Side-chain swaps at the interface of a minibinder with HutD

A tryptophan in a loop of HutD, a protein from Pseudomonadota, was the most distinctive residue of the site examined here, which also took in several phenylalanines and a loop rich in small residues.

Target sequence: MSAAPQRFDLREIAPQPWKNGAGVTREIAFGGASAGDFDWRLSVAEVARDAPFSAFPGIDRCIVLLRGAGMRLRSPDGTLDHALTVPLDPFRFSGDVALDATLVDGPCRDFNVMTRRGAWRAEVSVQRGQGLLSPADVTMVMCVDGNWTVDGVTLEPMQGLLLAIPPAAGWGEGASLLAVRLLEDRSP

Starting minibinder, 63 residues: MEIKYDIADTKGMSPEERKELKKKLRKLIREMYDEGKGAFNPLYQKLVKLLLALEAQDEGYYN

Computed backbone of the complex, before any changes:
Amino acid sequence: MSAAPQRFDLREIAPQPWKNGAGVTREIAFGGASAGDFDWRLSVAEVARDAPFSAFPGIDRCIVLLRGAGMRLRSPDGTLDHALTVPLDPFRFSGDVALDATLVDGPCRDFNVMTRRGAWRAEVSVQRGQGLLSPADVTMVMCVDGNWTVDGVTLEPMQGLLLAIPPAAGWGEGASLLAVRLLEDRSP
Amino acid sequence: MEIKYDIADTKGMSPEERKELKKKLRKLIREMYDEGKGAFNPLYQKLVKLLLALEAQDEGYYN
Repeated sequence: MSAAPQRFDLREIAPQPWKNGAGVTREIAFGGASAGDFDWRLSVAEVARDAPFSAFPGIDRCIVLLRGAGMRLRSPDGTLDHALTVPLDPFRFSGDVALDATLVDGPCRDFNVMTRRGAWRAEVSVQRGQGLLSPADVTMVMCVDGNWTVDGVTLEPMQGLLLAIPPAAGWGEGASLLAVRLLEDRSP
Repeated sequence: MEIKYDIADTKGMSPEERKELKKKLRKLIREMYDEGKGAFNPLYQKLVKLLLALEAQDEGYYN
């Protein structure tokens, strides 16, 4: 018997303040345990001031700007220097080193995917209109704007689903759906 | 009476007690996952959230 879809609404998730007071994180879900904690993590951050982003050694990351003017992400040695200013344009990077985030103009909201390198990987996409997603071990979808219907469930912005079986059908007129396909390496 | 695993229940713990709790949580999370009680199990989510909250408080993790 497969697990039932789990609905979430970011507005119902308690924010966790950062120790430095510069932002909060809402944790959507976690999975995997090859290292005794998590192998993948889905979250949304609200960044209110310039702040460091923590290192997560051995973790691959993908960040998506959801709201705001964006931020510049820089590593201490300058080898990573990226302007995250285009909404819904995923940016992949290594979590091995911490970054400095400088806001372009005011607070931002960003979506984050973390996966443990070698154990899990993630494919992040933005769906517009109609479509099916390729198979994955775990699928997350979240409505960003407009309304989306996914397997008979209507999602408003900030609402989503975590699915053990990819959705059979989904559509949204003039809307954007953020989709994450989580894939376990070395699955039996 | 049930003892809940949330961050409020760790108030007053020594650094050594927090370290041992983290070890216990990692083992339990691993065991639950191996039994198929992973991401879609509410207790699994609660335990991982607790572990990460402890690590965030102790190490100061940010976005």

All structures and effects on binding were computational predictions, and none was measured.

In the starting model, the binder's first helix met the target loop from Gly32 to Gly36, its second helix lay against target Phe30, and its C-terminal tail reached target Trp18. Each variant was made from, and compared with, the best design up to that point, termed the working design.

1. With the swap of binder Tyr33 to Met, the predicted association with the target seemed to deteriorate. In the first helix, tyrosine had rested against target Gly32 and Ala33 and hydrogen-bonded to target Glu184. Methionine kept the packing but lacked the hydroxyl for that bond, which may explain the decline. A backbone hydrogen bond from binder Gln57 to target Lys19 also disappeared.

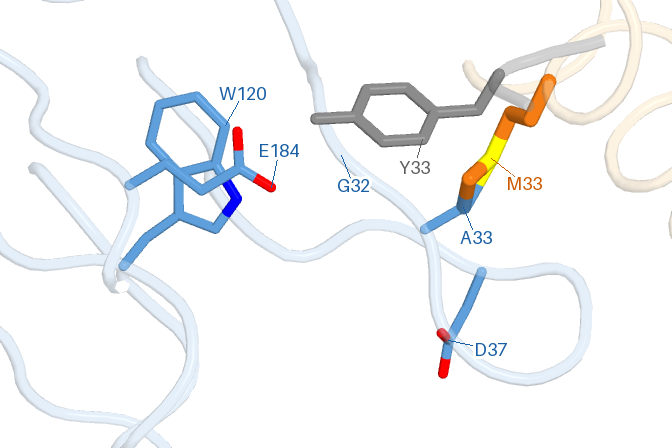
Binder Tyr33 to Met, with the old side chain in gray, the new in orange, and target Gly32, Ala33, Asp37, Trp120 and Glu184 in blue. Here and below, any dashes link polar atoms that lie close in one sampled model; only those that persist from model to model count as bonds in the text.

2. Swapping binder Phe40 to Met sharply reduced predicted binding. From the loop between the helices, the ring had nestled among target Ala3, Gln6, Val138, Leu162, Leu163 and Ala164. The variant could not be placed reliably, suggesting that this largely nonpolar patch needed a broad, rigid ring as well as hydrophobicity.

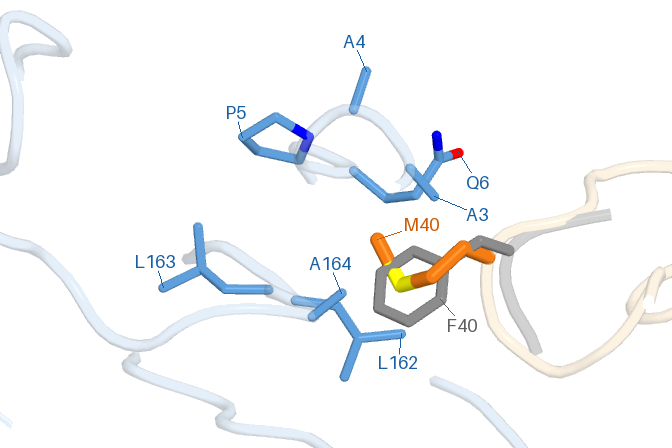
Binder Phe40 to Met, beside target Ala3, Gln6, Leu162, Leu163 and Ala164.

3. In comparison to the working design, the binder carrying Tyr61 to Phe showed essentially no change in predicted affinity. Either ring in this tail position leaned on target Phe56, so the hydroxyl appeared dispensable. The swap was not retained.

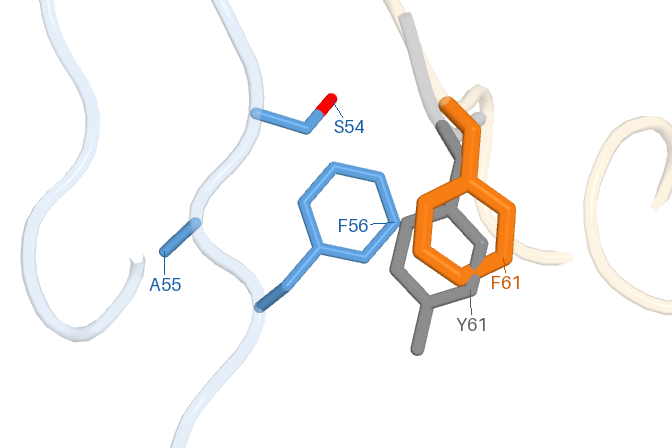
Binder Tyr61 to Phe, near target Ser54, Ala55 and Phe56.

4. Next to the working design, the Gln45 to Ala variant was predicted to bind far worse. This glutamine of the binder's second helix had touched target Ala29 and hydrogen-bonded to the backbone of target Phe30. Alanine's side chain could make no such bond, a plausible reason why no dependable binding arrangement emerged.

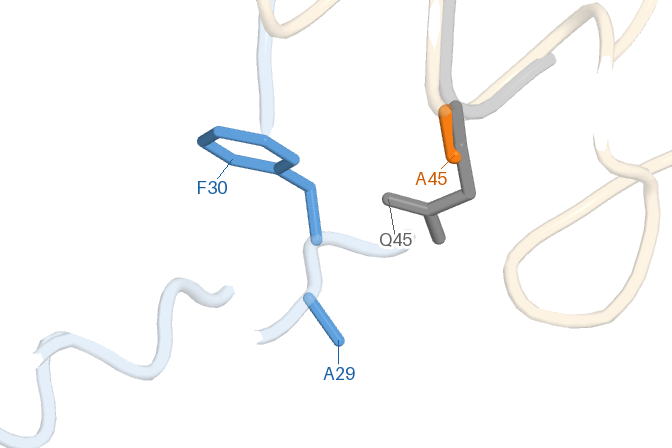
Binder Gln45 to Ala, with target Ala29 and Phe30.

5. With binder Leu52 changed to Asn, the modelled association deteriorated greatly. Leucine had extended from the second helix to target Phe30 and Phe38, whereas the variant's position on the target was uncertain. A small polar amide was probably a poor partner for these aromatic rings.

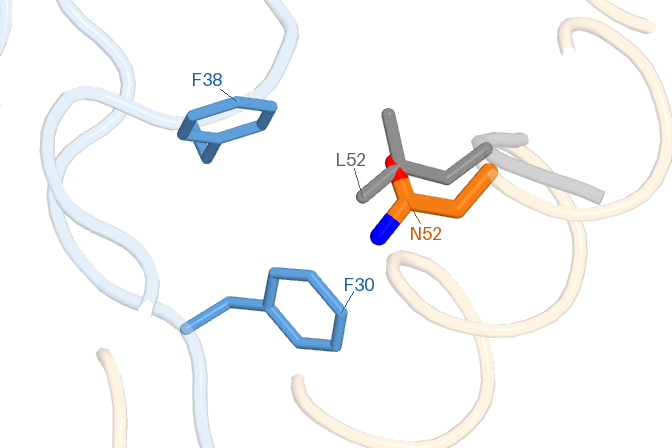
Binder Leu52 to Asn, laid onto the earlier design's pose beside target Phe30 and Phe38.

6. The swap of binder Gln57 to Asn left predicted binding much as it was. This second-helix residue hydrogen-bonded to target Lys19 through its backbone, and shortening the side chain preserved that bond. Binder Arg30 gained a hydrogen bond to the backbone of target Ala33, while binder Leu52 lost contact with target Phe38. Glutamine was kept.

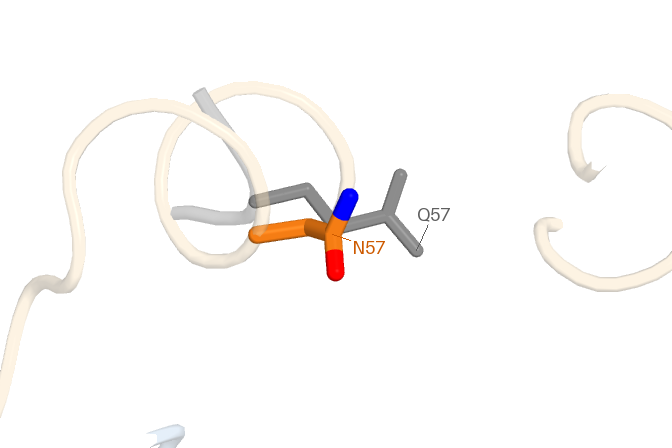
Binder Gln57 to Asn, with no target residue close enough to be drawn.

7. Relative to the working design, the binder carrying Leu51 to Glu showed a large loss of computed affinity. The leucine, in the second helix, had lain against target Asp37. Glutamate would have brought a negative charge beside that carboxylate, and repulsion may be why the model settled on no convincing complex.

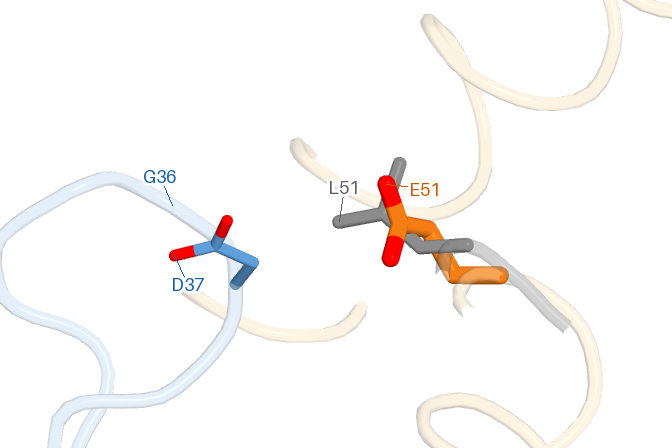
Binder Leu51 to Glu, near target Gly36 and Asp37.

8. The Tyr62 to Asn variant was predicted to bind better than the working design. In the binder's tail, tyrosine had only grazed target Trp18, Ser54 and Phe56. Asparagine settled against target Trp18 and Phe53, hydrogen-bonded to the backbone of target Pro52, and engaged target Ser54 through both backbone and side-chain hydrogen bonds. A compact polar residue apparently fitted where the bulky ring could not, and the swap was carried forward.

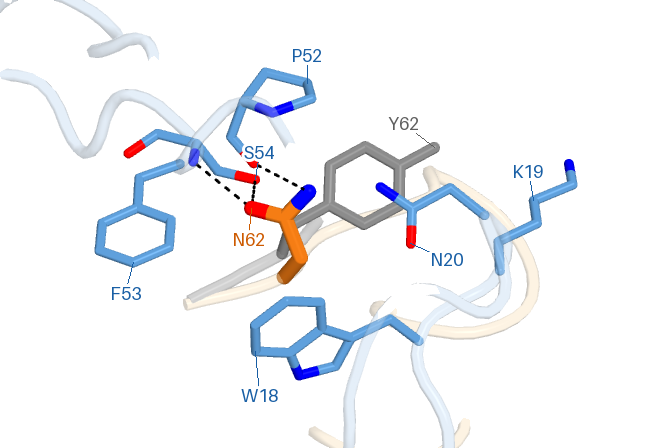
Binder Tyr62 to Asn, among target Trp18, Pro52, Phe53 and Ser54.

9. With binder Phe40 swapped to Gln, the computed association deteriorated severely. The ring's seat among target Val138, Leu162, Leu163 and their neighbours gave way to an ill-defined complex. As with methionine, a flexible chain seemed unable to replace the ring, and burying an amide probably carried its own cost.

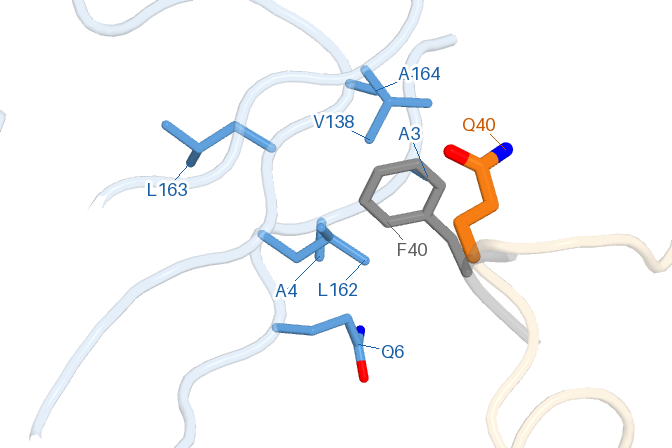
Binder Phe40 to Gln, superposed on the earlier design's pose with target Gln6, Val138, Leu162 and Leu163.

10. Changing binder Leu52 to Lys greatly reduced expected binding. Leucine had covered target Phe30 and Phe38, but the lysine variant could not be positioned with confidence. Taken with the asparagine result, this suggested that the aromatic patch disfavoured polar partners, whether charged or neutral.

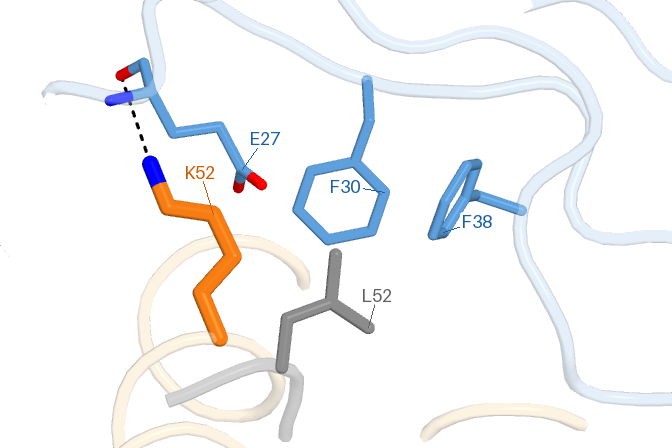
Binder Leu52 to Lys, with target Glu27, Phe30 and Phe38.

11. Compared with the working design, the binder carrying Glu59 to Leu showed a steep fall in predicted affinity. Neither residue at this second-helix position made a persistent contact with the target, so the contacts did not explain the result.

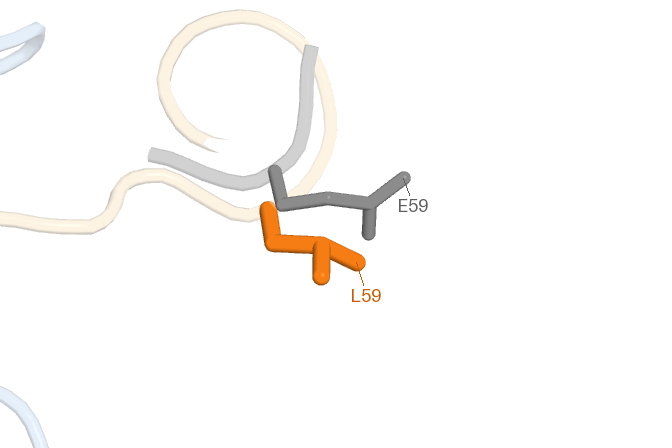
Binder Glu59 to Leu, with no target residue near enough to appear.

12. Next to the working design, the Tyr44 to Phe variant was modelled as binding better. In the binder's second helix, tyrosine had touched target Gly31 and hydrogen-bonded to the backbone of target Gly32. Phenylalanine lay against target Ala33 instead, and binder Gln45 gained packing against target Phe30. Losing the hydroxyl may have let the ring and its helix sit more favourably. The swap joined Asn62 in the working design.

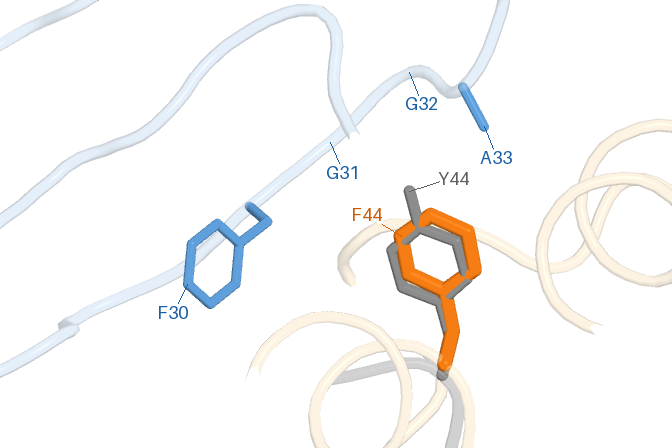
Binder Tyr44 to Phe, alongside target Phe30, Gly31, Gly32 and Ala33.

13. With binder Gln45 changed to Gly, the predicted association weakened greatly. Glutamine had contacted target Ala29 and Phe30 and bonded to the latter's backbone, whereas glycine scarcely reached Phe30. Glycine may also have loosened the helix, but the similar outcome with alanine pointed to the missing side chain.

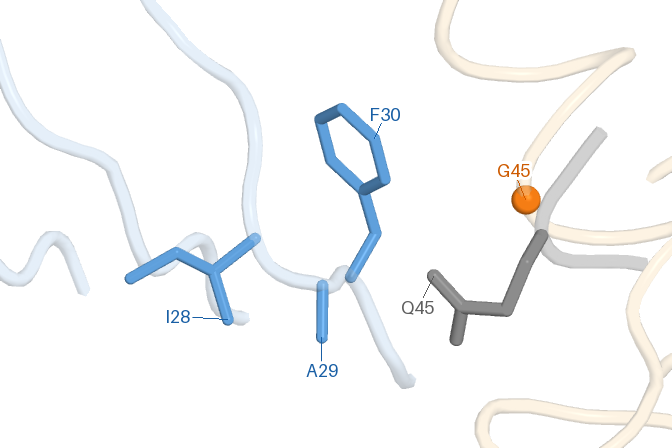
Binder Gln45 to Gly, beside target Ile28, Ala29 and Phe30.

14. The swap of binder Leu52 to Phe boosted predicted binding. The ring retained leucine's contacts with target Phe30 and Phe38 and extended to target Glu27, Arg41 and Phe56, probably filling this aromatic patch more completely. Elsewhere, binder Lys49 gained a hydrogen bond to the backbone of target Ile28, and binder Arg26 and Tyr61 regained contact with target Gly36 and Phe56, respectively. This variant became the working design.

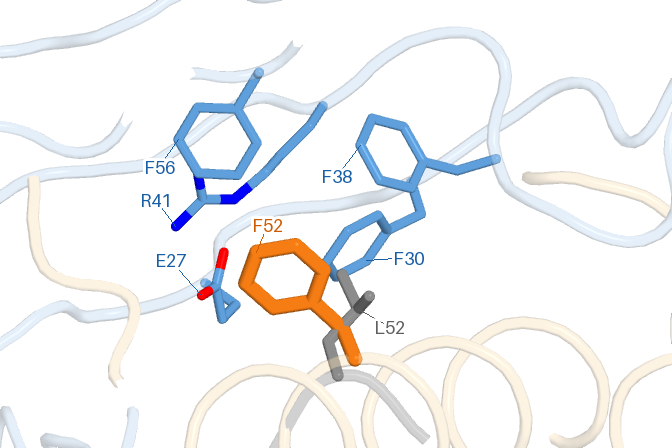
Binder Leu52 to Phe, among target Glu27, Phe30, Phe38, Arg41 and Phe56.

15. In comparison to the working design, the binder carrying Phe52 to Gln showed a large loss of modelled affinity. The ring had bridged target Phe30, Phe38 and Phe56, and without it no trustworthy placement was found. A polar side chain again appeared ill suited to this surface.

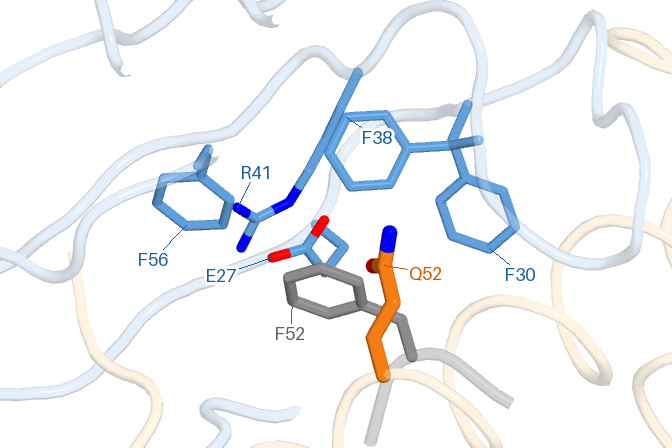
Binder Phe52 to Gln, with target Glu27, Phe30, Phe38, Arg41 and Phe56.

16. The Asn62 to Ser variant and the working design were predicted to bind about equally well. Serine preserved the hydrogen bonds to target Pro52 and Ser54 and the contact with target Trp18, although it no longer met target Phe53, and binder Asn63 lost touch with target Ala45. Small size and hydrogen bonding thus seemed to matter most here. Asparagine was retained.

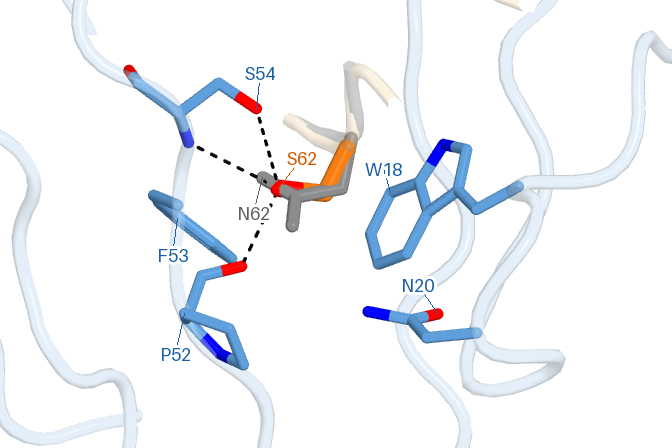
Binder Asn62 to Ser, near target Trp18, Pro52, Phe53 and Ser54.

17. With binder Asn63 swapped to Val, the computed association seemed to deteriorate. The terminal residue still lay against target Trp18 and Phe53, but lost its contact with target Ala45 and its hydrogen bonds to target Asp110 and Asn112. Its backbone bond shifted from target Arg61 to target Arg41, and binder Asn62 parted from target Phe53. The absence of the amide was the likeliest cause.

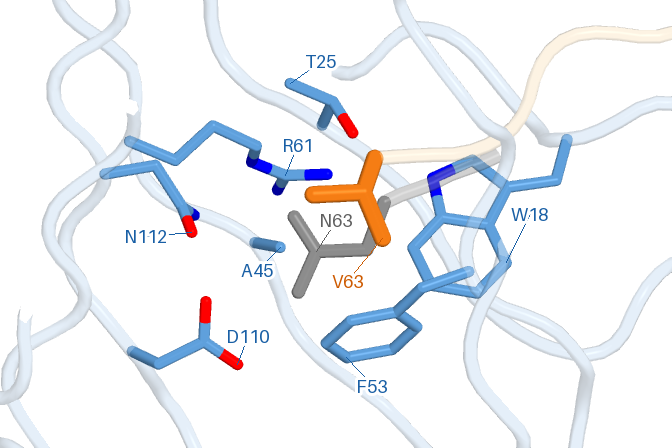
Binder Asn63 to Val, among target Trp18, Ala45, Phe53, Arg61, Asp110 and Asn112.

18. Changing binder Phe52 to Gly cut predicted binding severely. The ring's packing against target Glu27, Phe30, Phe38, Arg41 and Phe56 was replaced by no lasting contact, and binder Arg26 lost its hold on target Gly36. Glycine presumably left the aromatic patch uncovered.

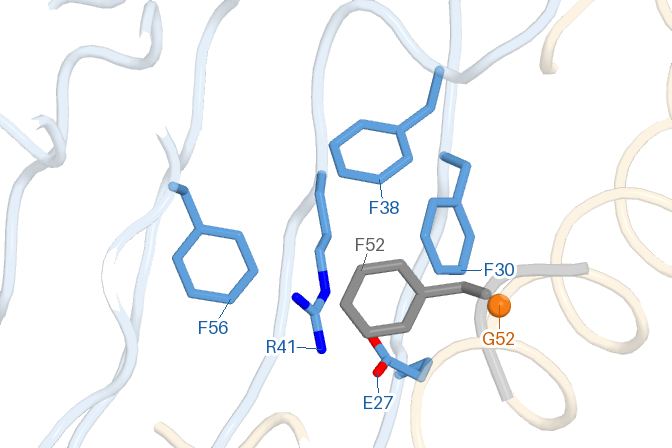
Binder Phe52 to Gly, beside target Glu27, Phe30, Phe38, Arg41 and Phe56.

The best design overall was variant 14, which combined Tyr62 to Asn, Tyr44 to Phe and Leu52 to Phe. It was predicted to bind far better than the starting design, and its interface was modelled with confidence.

Final sequence: MEIKYDIADTKGMSPEERKELKKKLRKLIREMYDEGKGAFNPLFQKLVKLLFALEAQDEGYNN

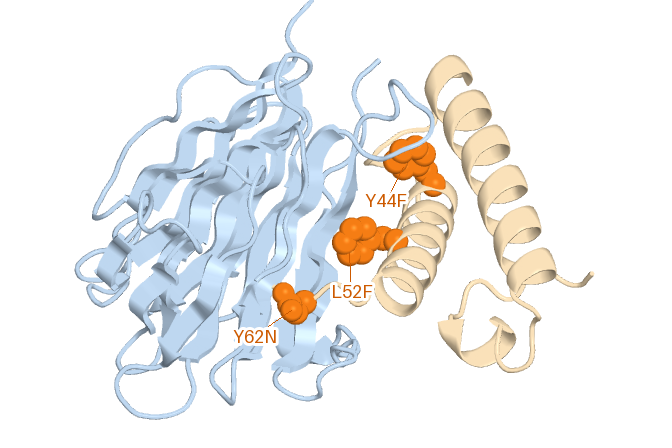
The whole final complex, with the target in pale blue, the binder in pale orange and the side chains that differ from the start as orange spheres.

Taken together, the predictions favoured a binder anchored by aromatic rings, with Phe40 on the nonpolar patch around target Val138, Leu162 and Leu163, and Phe52 among target Phe30, Phe38 and Phe56. They also favoured well-placed hydrogen bonds: binder Gln45 reaching the backbone of target Phe30, a small polar residue (Asn or Ser) at binder position 62 beside target Pro52 and Ser54, and binder Asn63 facing target Asp110 and Asn112. The value of a ring hydroxyl depended on its location in the binder, since Phe was preferred to Tyr at 44, the two were interchangeable at 61, and Tyr was preferred to Met at 33.

The predictions argued against flexible replacements for binder Phe40, polar residues or glycine at 52, truncation at 45, valine at 63, and an acid at 51 next to target Asp37. They also disfavoured leucine in place of binder Glu59, although that position made no steady contact with HutD.